Target, a DUF4279 domain-containing protein from Bacteroidota: MVETRGYTYFAIATDNAELELSEFKKYLTIAPTKFEKMFERGTVPKFTKWKYASGELKNPHFFEEVEKLITALHPYKEEFKKLKVAYPDLNFFLEVVIYLGDESPGLHFSNTTIEFLNYLGAEIDCDIYNDK

Starting design, a 66-residue minibinder: MTLEEYLRQLRDIVLASGNYDPDDPENSIVDALQGVDPDEMYAYAAQNGLIMRQFFRALRREVAAQ

A model of the two together, with the target as the first chain:
Amino acid sequence: MVETRGYTYFAIATDNAELELSEFKKYLTIAPTKFEKMFERGTVPKFTKWKYASGELKNPHFFEEVEKLITALHPYKEEFKKLKVAYPDLNFFLEVVIYLGDESPGLHFSNTTIEFLNYLGAEIDCDIYNDK
Amino acid sequence: MTLEEYLRQLRDIVLASGNYDPDDPENSIVDALQGVDPDEMYAYAAQNGLIMRQFFRALRREVAAQ
């Protein structure tokens, strides 16, 4: 049996190559789990991504990791909002990556998660890969 | 050429490179594309109303679909 697995993170993306981690730190007291700067891997115009990841997604409770993530970020909601106001072109999103095994995972986003994301104008990206 | 046709060309470059790692698709795709003209990628994204996050997300789906 191939186990369905995945990961989730909240991220802030920008095509503005001049935004540095130090600028994010002026607004956010929470540290990112990873900061990926545009062009750090050469000339390909990827994007800058400030991200906060919590844990691995496992069946049957994928949504529990999303809930944990949003709960951890919730105390900083107003800080994120101030950052978005200062830089309206920042792309806030929740990423859910799923490597499908033999069992379907089901997807659930609580009202708490939806309200948090909507307040920040955030989108959800679900990327599903067949792991077989 | 359409965005979809362009993304398929980039997919073919990624798959031919031998660098694609399905456990790290974002970075392995970026590494595989280092020889491709970055202004061309920008142009296709802009012509189709995409920011680079959306452009690379669409490419990841093309690569994963095989």
């Amino acid at each position: 049996m191939v186990e369905t697995r995945g990961y989730t993170y909240f991220a802030i993306a920008t095509d503005n190559a001049e935004l540095e981690l130090s600028e994010f730190k002026k607004y956010l007291t929470i540290a990112p789990t990873k900061f990926e700067k545009m062009f750090e891997r050469g000339t390909v115009p990827k994007f800058t991504k400030w991200k906060y990841a919590s844990g691995e997604l496992k069946n049957p409770h994928f949504f529990e990791e999303v809930e944990k993530l949003i709960t951890a970020l919730h105390p900083y909601k107003e800080e994120f909002k101030k950052l978005k106001v200062a830089y309206p072109d920042l792309n806030f999103f929740l990423e859910v990556v799923i490597y499908l095994g033999d069992e379907s995972p089901g997807l659930h986003f609580s009202n708490t998660t939806i309200e948090f994301l909507n307040y920040l104008g955030a989108e959800i990206d679900c990327d599903i890969y067949n792991d077989k | 050429m359409t965005l979809e046709e362009y993304l398929r060309q980039l997919r073919d470059i990624v798959l031919a490179s031998g660098n694609y790692d399905p456990d790290d698709p974002e970075n392995s795709i970026v590494d595989a594309l280092q020889g491709v003209d970055p202004d061309e990628m920008y142009a296709y994204a802009a012509q189709n109303g995409l920011i680079m996050r959306q452009f690379f997300r669409a490419l990841r789906r093309e690569v994963a679909a095989q």

The target site combines a loop (R41 to F47) with strands bearing aromatic residues (F93, Y99, Y129) and acidic ones (E95, E123, D125, D127). The binder faces it mainly with helices 2, 3 and 4. Each variant edits the parent sequence, meaning the best binder so far, and is compared with it. All structures and binding effects here are computed, not measured.

## Variant 1

P25E, E26Y and R53Y together are predicted to diminish binding sharply. The variant has no reliable pose, so only the parent's contacts are informative. In helix 2, P25 grazes the target and E26 pairs with target K46 and K49, while R53 in helix 4 pairs with target E123 and D125. Tyrosine cannot form these salt bridges, a possible cause.

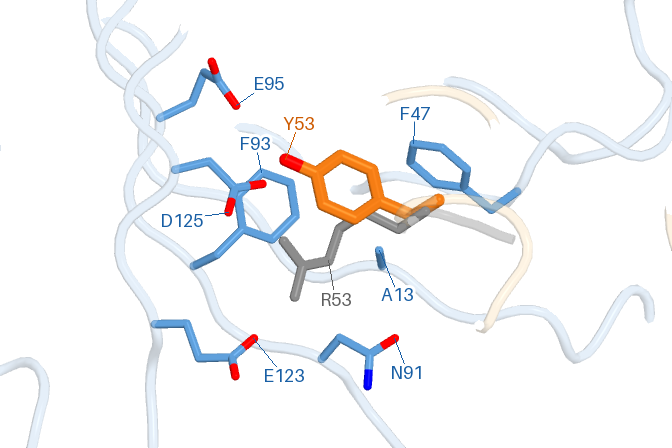
R53Y, overlaid on the parent's pose, near target F47, F93, E123 and D125, with the old side chain gray, the new one orange and target residues blue. In every panel, a dashed line is a polar contact in that particular model; a bond that most other predictions lack is treated as absent in the text.

## Variant 2

E26D alone is predicted to boost binding. The glutamate forms salt bridges with target K46 and K49 but sits near the like-charged target E36. The shorter aspartate leaves these contacts and packs against target F47. Relief of repulsion may help, although binder D24 now approaches target E36. This variant becomes the parent sequence.

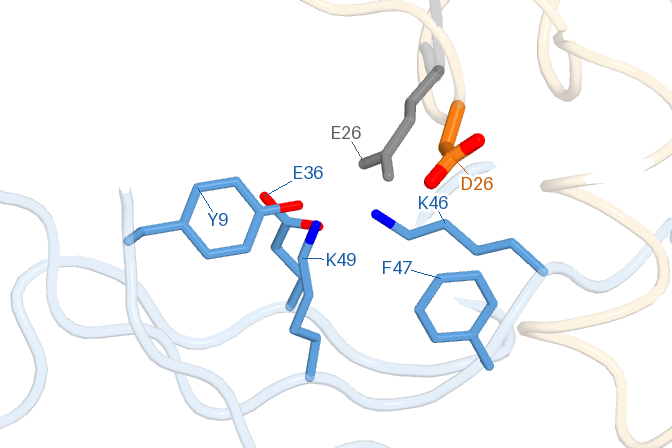
E26D with target E36, K46, F47 and K49.

## Variant 3

A large predicted drop in binding follows N27D, Q34A and R53Y. In helix 2, D27 pairs with target K46 but brings negative charge near target E36 and E40, and A34 loses glutamine's hydrogen bonds to the backbone of target T43 and V44. Y53 trades the salt bridges to target E123 and D125 for a hydrogen bond to target E95. Any of these could contribute.

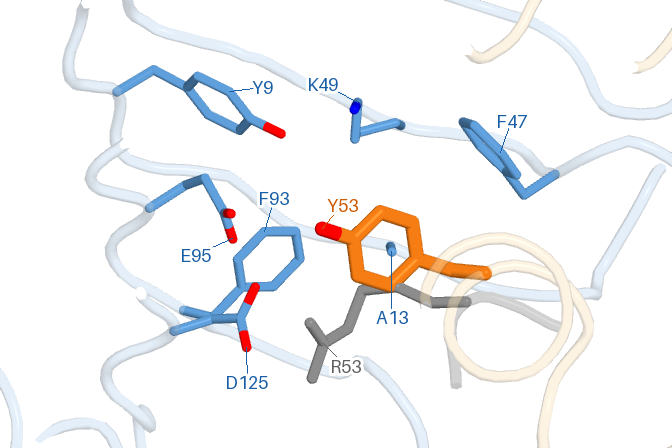
R53Y with target F47, K49, F93 and E95.

## Variant 4

L33Y, Y42S and A64G are predicted to diminish binding. Y33 gains packing on target V44, but the smaller S42 in helix 3 and G64 in helix 4 give up packing on target M38 and Y129, respectively. Binder Q34 also loses its hydrogen bonds to the target loop. These losses appear to outweigh the gains.

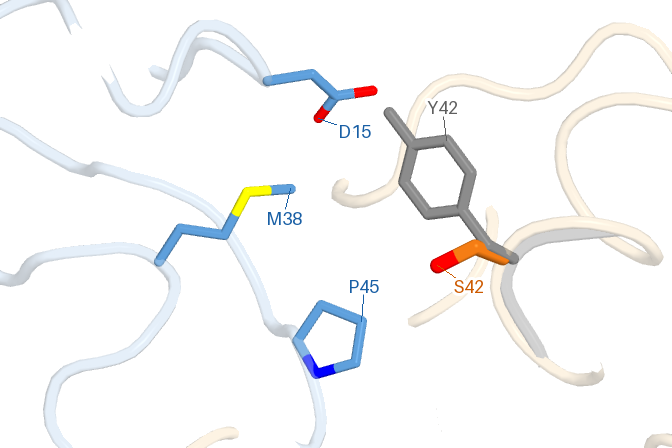
Y42S with target D15, M38 and P45.

## Variant 5

M41I leaves predicted binding essentially unchanged, and the parent stays. In helix 3, methionine packs on target V44 and P45, whereas isoleucine only brushes V44. That packing therefore seems dispensable.

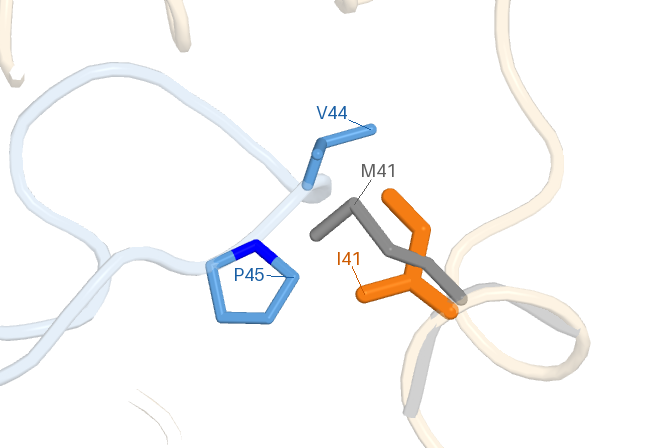
M41I with target V44 and P45.

## Variant 6

With V30A, L33G and M41Q, binding is predicted to diminish greatly, and no dependable pose emerges. In the parent, V30 rests against target R41, V44 and K46, while L33 and M41 lie by target V44. The edits strip hydrophobic surface from this face, and glycine may also destabilize helix 2.

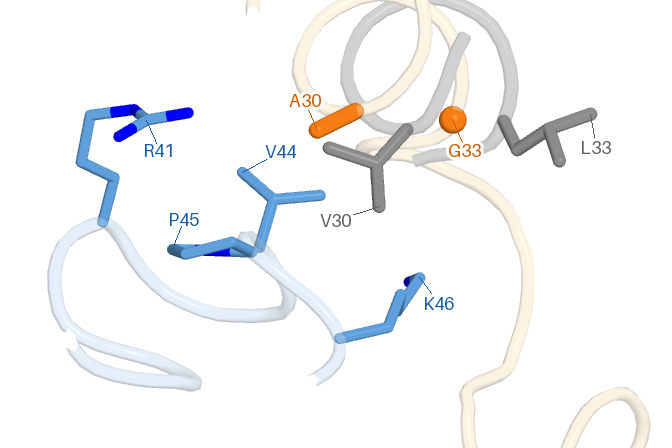
V30A and L33G with target R41, V44, P45 and K46.

## Variant 7

M52S, R53I and F56M, all in helix 4, are predicted to diminish binding severely. No pose can be assigned with confidence. The original residues all pack around target F47, with R53 also reaching the acidic strands and F56 covering target P45 and K46. Losing bulk, charge and an aromatic ring together plausibly undoes this cluster.

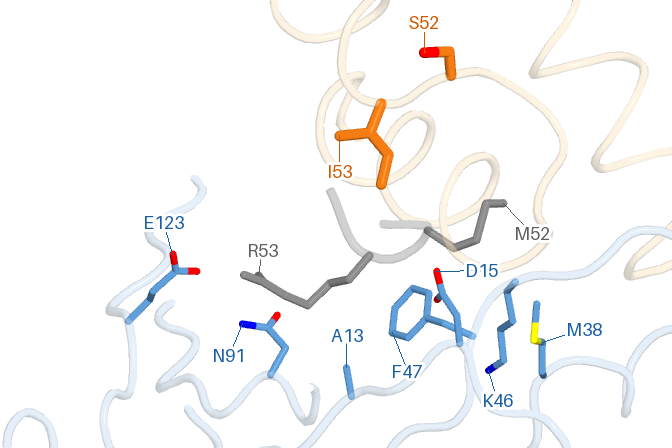
R53I and M52S, overlaid on the parent's pose, near target D15, F47, N91 and E123.

## Variant 8

Predicted binding falls steeply with P25I, R53K and F56L, leaving the pose uncertain. In the parent, P25 only skims target Y7. Lysine keeps the charge at 53 but lacks arginine's flat, hydrogen-bonding guanidinium group, and leucine offers target F47 no ring. Charge and hydrophobicity alone may not suffice, though the edits' effects cannot be separated.

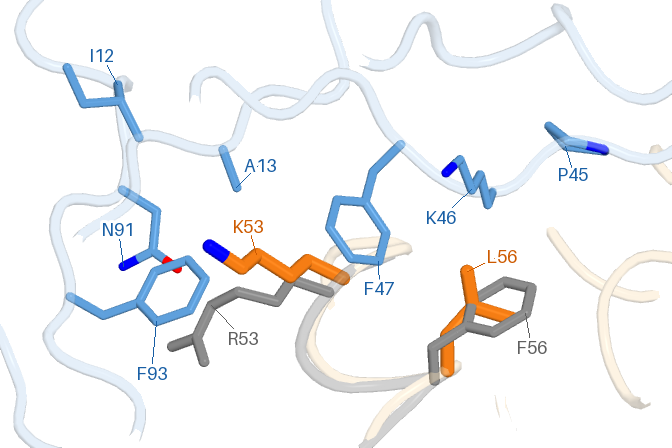
R53K and F56L, overlaid on the parent's pose, near target P45, F47, N91 and F93.

## Variant 9

Q54E on its own is predicted to diminish binding markedly. Neither residue at this helix 4 position makes a lasting contact with the target. Elsewhere, binder D26 leaves target F47, and contacts along the target loop shift back toward the starting arrangement. The contacts do not explain so large an effect.

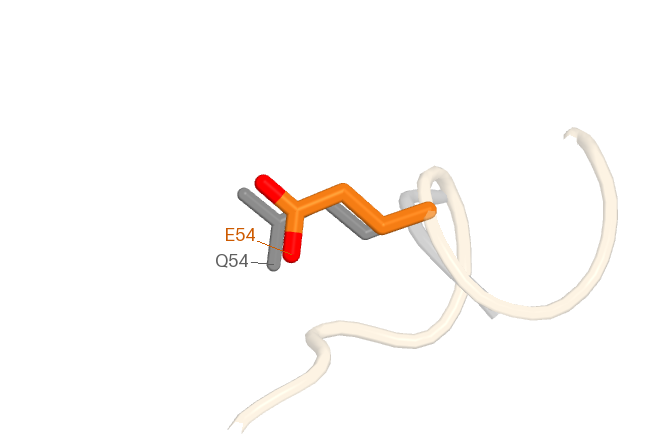
Q54E, with no target residue near enough to draw.

## Variant 10

Combining Q34F, R53Y and F56G is predicted to diminish binding heavily, and yields no trustworthy pose. F34 lacks the amide that bonds to the target loop's backbone, Y53 lacks the charge that pairs with target E123 and D125, and G56 has no side chain to cover target P45, K46 and F47. Both parts of the site probably suffer.

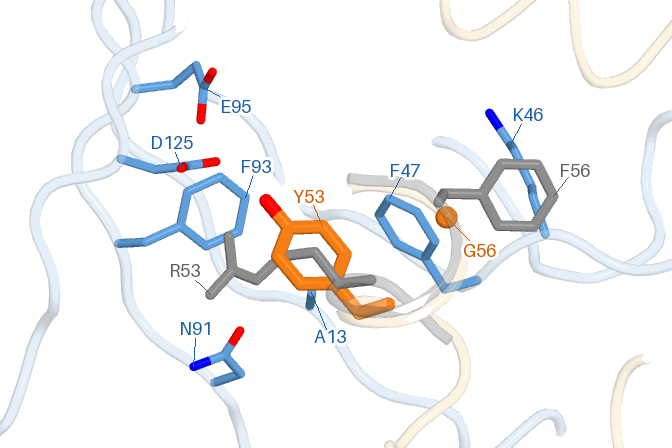
R53Y and F56G, overlaid on the parent's pose, near target K46, F47, F93 and D125.

## Variant 11

P22D, L33M and R57H are predicted to diminish binding. D22, in the loop before helix 2, keeps proline's contacts with target Y99, and M33 remains marginal at target V44. The clearest change is in helix 4, where the largely neutral H57 swaps a salt bridge to target D125 for a hydrogen bond to target D127, possibly a poorer match for this acidic patch.

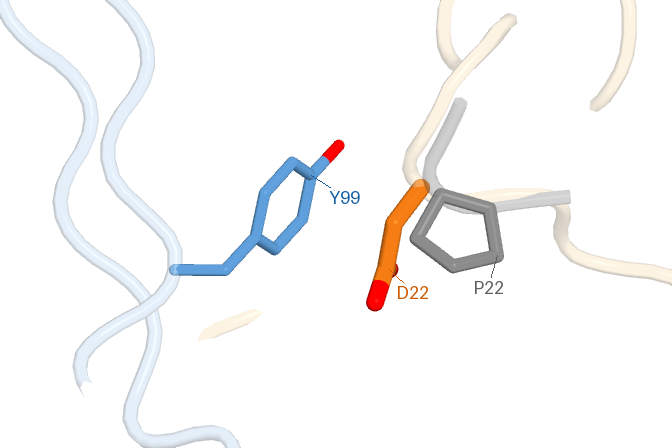
P22D with target Y99.

## Variant 12

The single edit Q34L is predicted to diminish binding strongly. Leucine still packs on target G42 and V44 but cannot hydrogen-bond to the backbone of target T43 and V44. Binder P38 also loses its packing on target V44. This isolated edit suggests that the target loop needs a polar partner here.

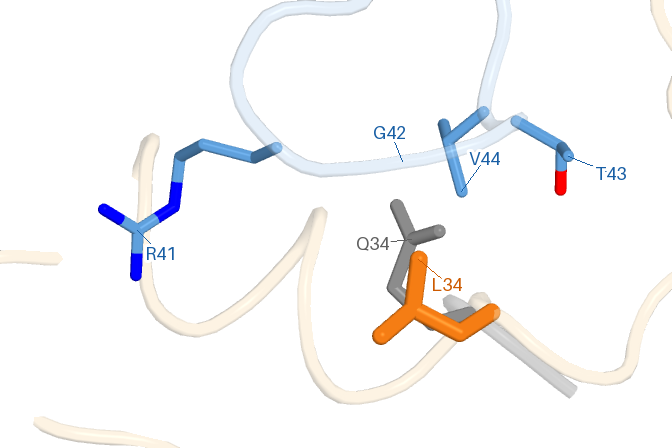
Q34L with target R41, G42, T43 and V44.

## Variant 13

For P22I, V30T and Y42M, the prediction is diminished binding. I22 preserves the contacts with target Y99, and M42 moves from target M38 to P45. The more polar T30 loses its packing on target K46, and binder D26 leaves target F47. Looser packing of helix 2 is one possible cause.

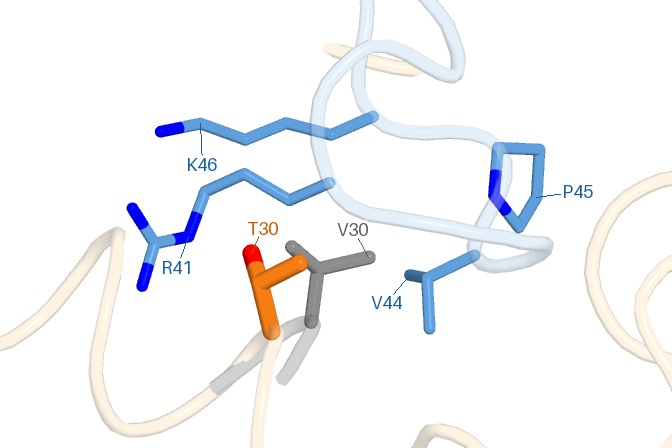
V30T with target R41, V44, P45 and K46.

## Variant 14

Three edits in helix 3, M41I, Y42L and A46K, are predicted to boost binding. I41 touches the target only lightly, L42 packs on target P45 where tyrosine met target M38, and binder position 46 makes no stable contact before or after. Binder P22 gains a backbone hydrogen bond to target Y7. Since M41I alone is neutral, the gain likely involves the other edits, perhaps through leucine's fit against the proline ring. All three pass into the new parent sequence.

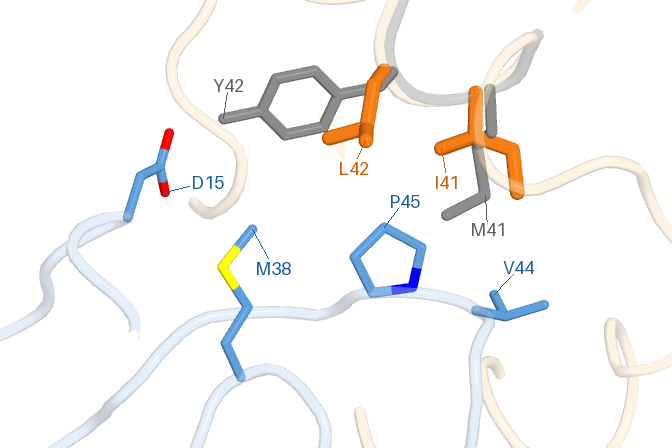
Y42L and M41I with target M38, V44 and P45.

## Variant 15

R53Y, F56W and R60H together leave predicted binding about level, so the parent is retained. The arginines' salt bridges to target E95, E123, D125 and D127 disappear. In exchange, Y53 hydrogen-bonds to target Y9 and E95, W56 packs on the target loop and bonds to the backbone of its P45 and K46, and H60 engages target Y129. These gains appear to compensate, so R53Y is tolerable in some contexts.

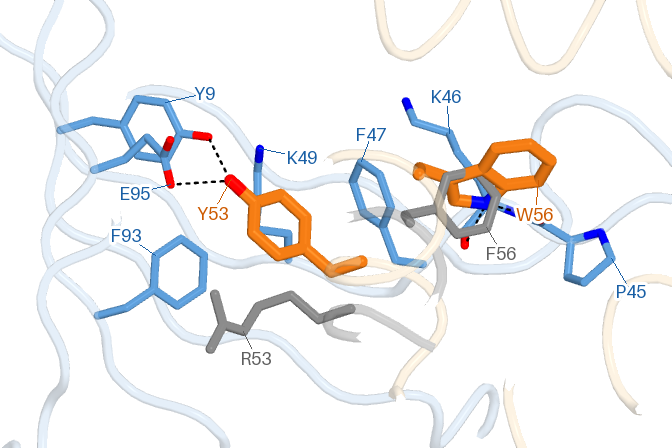
R53Y and F56W with target Y9, P45, K46, F47 and E95.

## Variant 16

Binding is predicted to get a boost from S28T, Q47E and Q54E, in helices 2, 3 and 4. None of these positions contacts the target consistently, before or after, so the contacts offer no explanation. Q54E is unfavorable alone in an earlier parent, which suggests that its effect depends on the surrounding sequence. This variant becomes the parent.

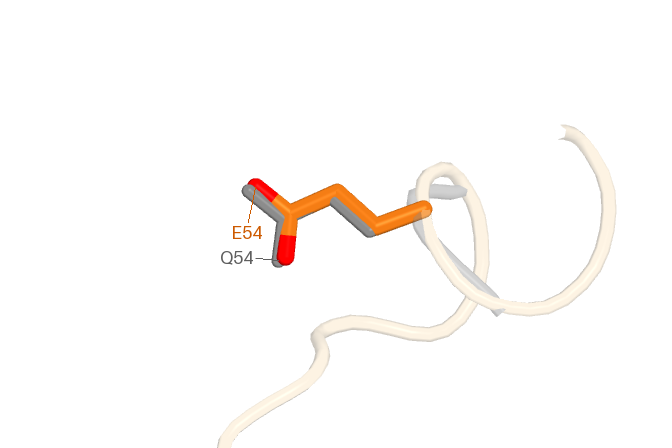
Q54E, with no target residue within drawing range.

## Variant 17

V30A, Q34A and L42R are predicted to diminish binding substantially. R42 still packs on target P45, but A30 no longer reaches target P45 or K46, and A34 forfeits the hydrogen bonds to the target backbone. The latter loss fits the result for Q34L, although the other edits may add to it.

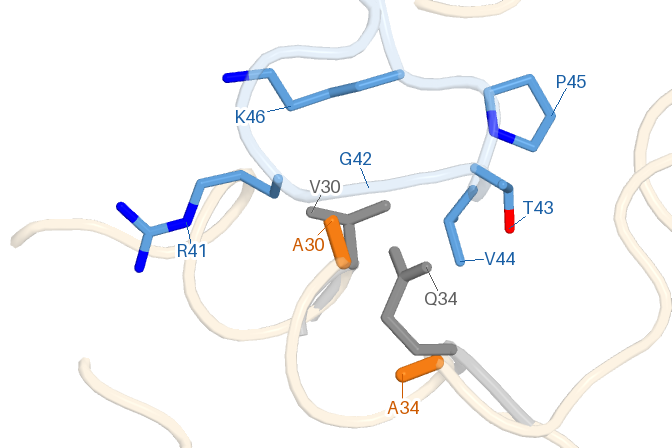
V30A and Q34A with the target loop from R41 to K46.

## What the predictions favor

The best design is variant 16, which carries E26D, S28T, M41I, Y42L, A46K, Q47E and Q54E: MTLEEYLRQLRDIVLASGNYDPDDPDNTIVDALQGVDPDEILAYAKENGLIMREFFRALRREVAAQ

Its interface is modelled with confidence, and it is predicted to bind far better than the starting design.

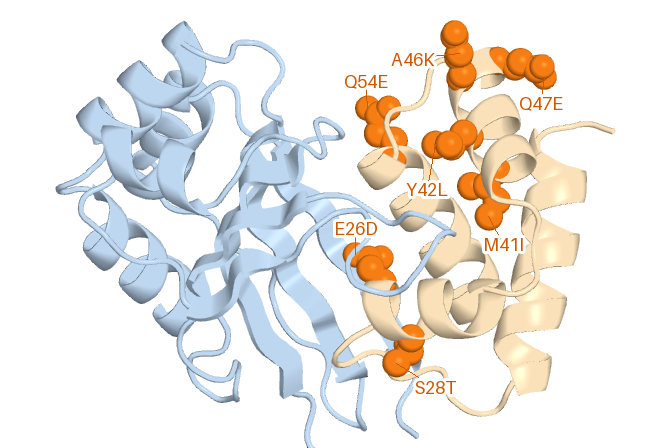
The final complex, with the target pale blue, the binder pale orange and side chains that differ from the start as orange spheres.

Along the target's R41 to F47 loop, the predictions favor glutamine at binder position 34 for backbone hydrogen bonds, and aspartate over glutamate at 26. Both preferences rest on single edits. Combined edits also support valine at 30, leucine at 42 and an aromatic side chain at 56, while 41 accepts methionine or isoleucine.

The target's acidic strands suit arginines at binder positions 53, 57 and 60, although tyrosine at 53 with tryptophan at 56 and histidine at 60 performs comparably. At the edge of the site, the binder backbone at 22 bonds to target Y99 with each side chain tried.

The predictions argue against nonpolar residues at 34, small or polar ones at 30, non-aromatic ones at 56, and removing the arginines without compensating contacts. Even positions away from the target, such as 54, need checking in each new sequence.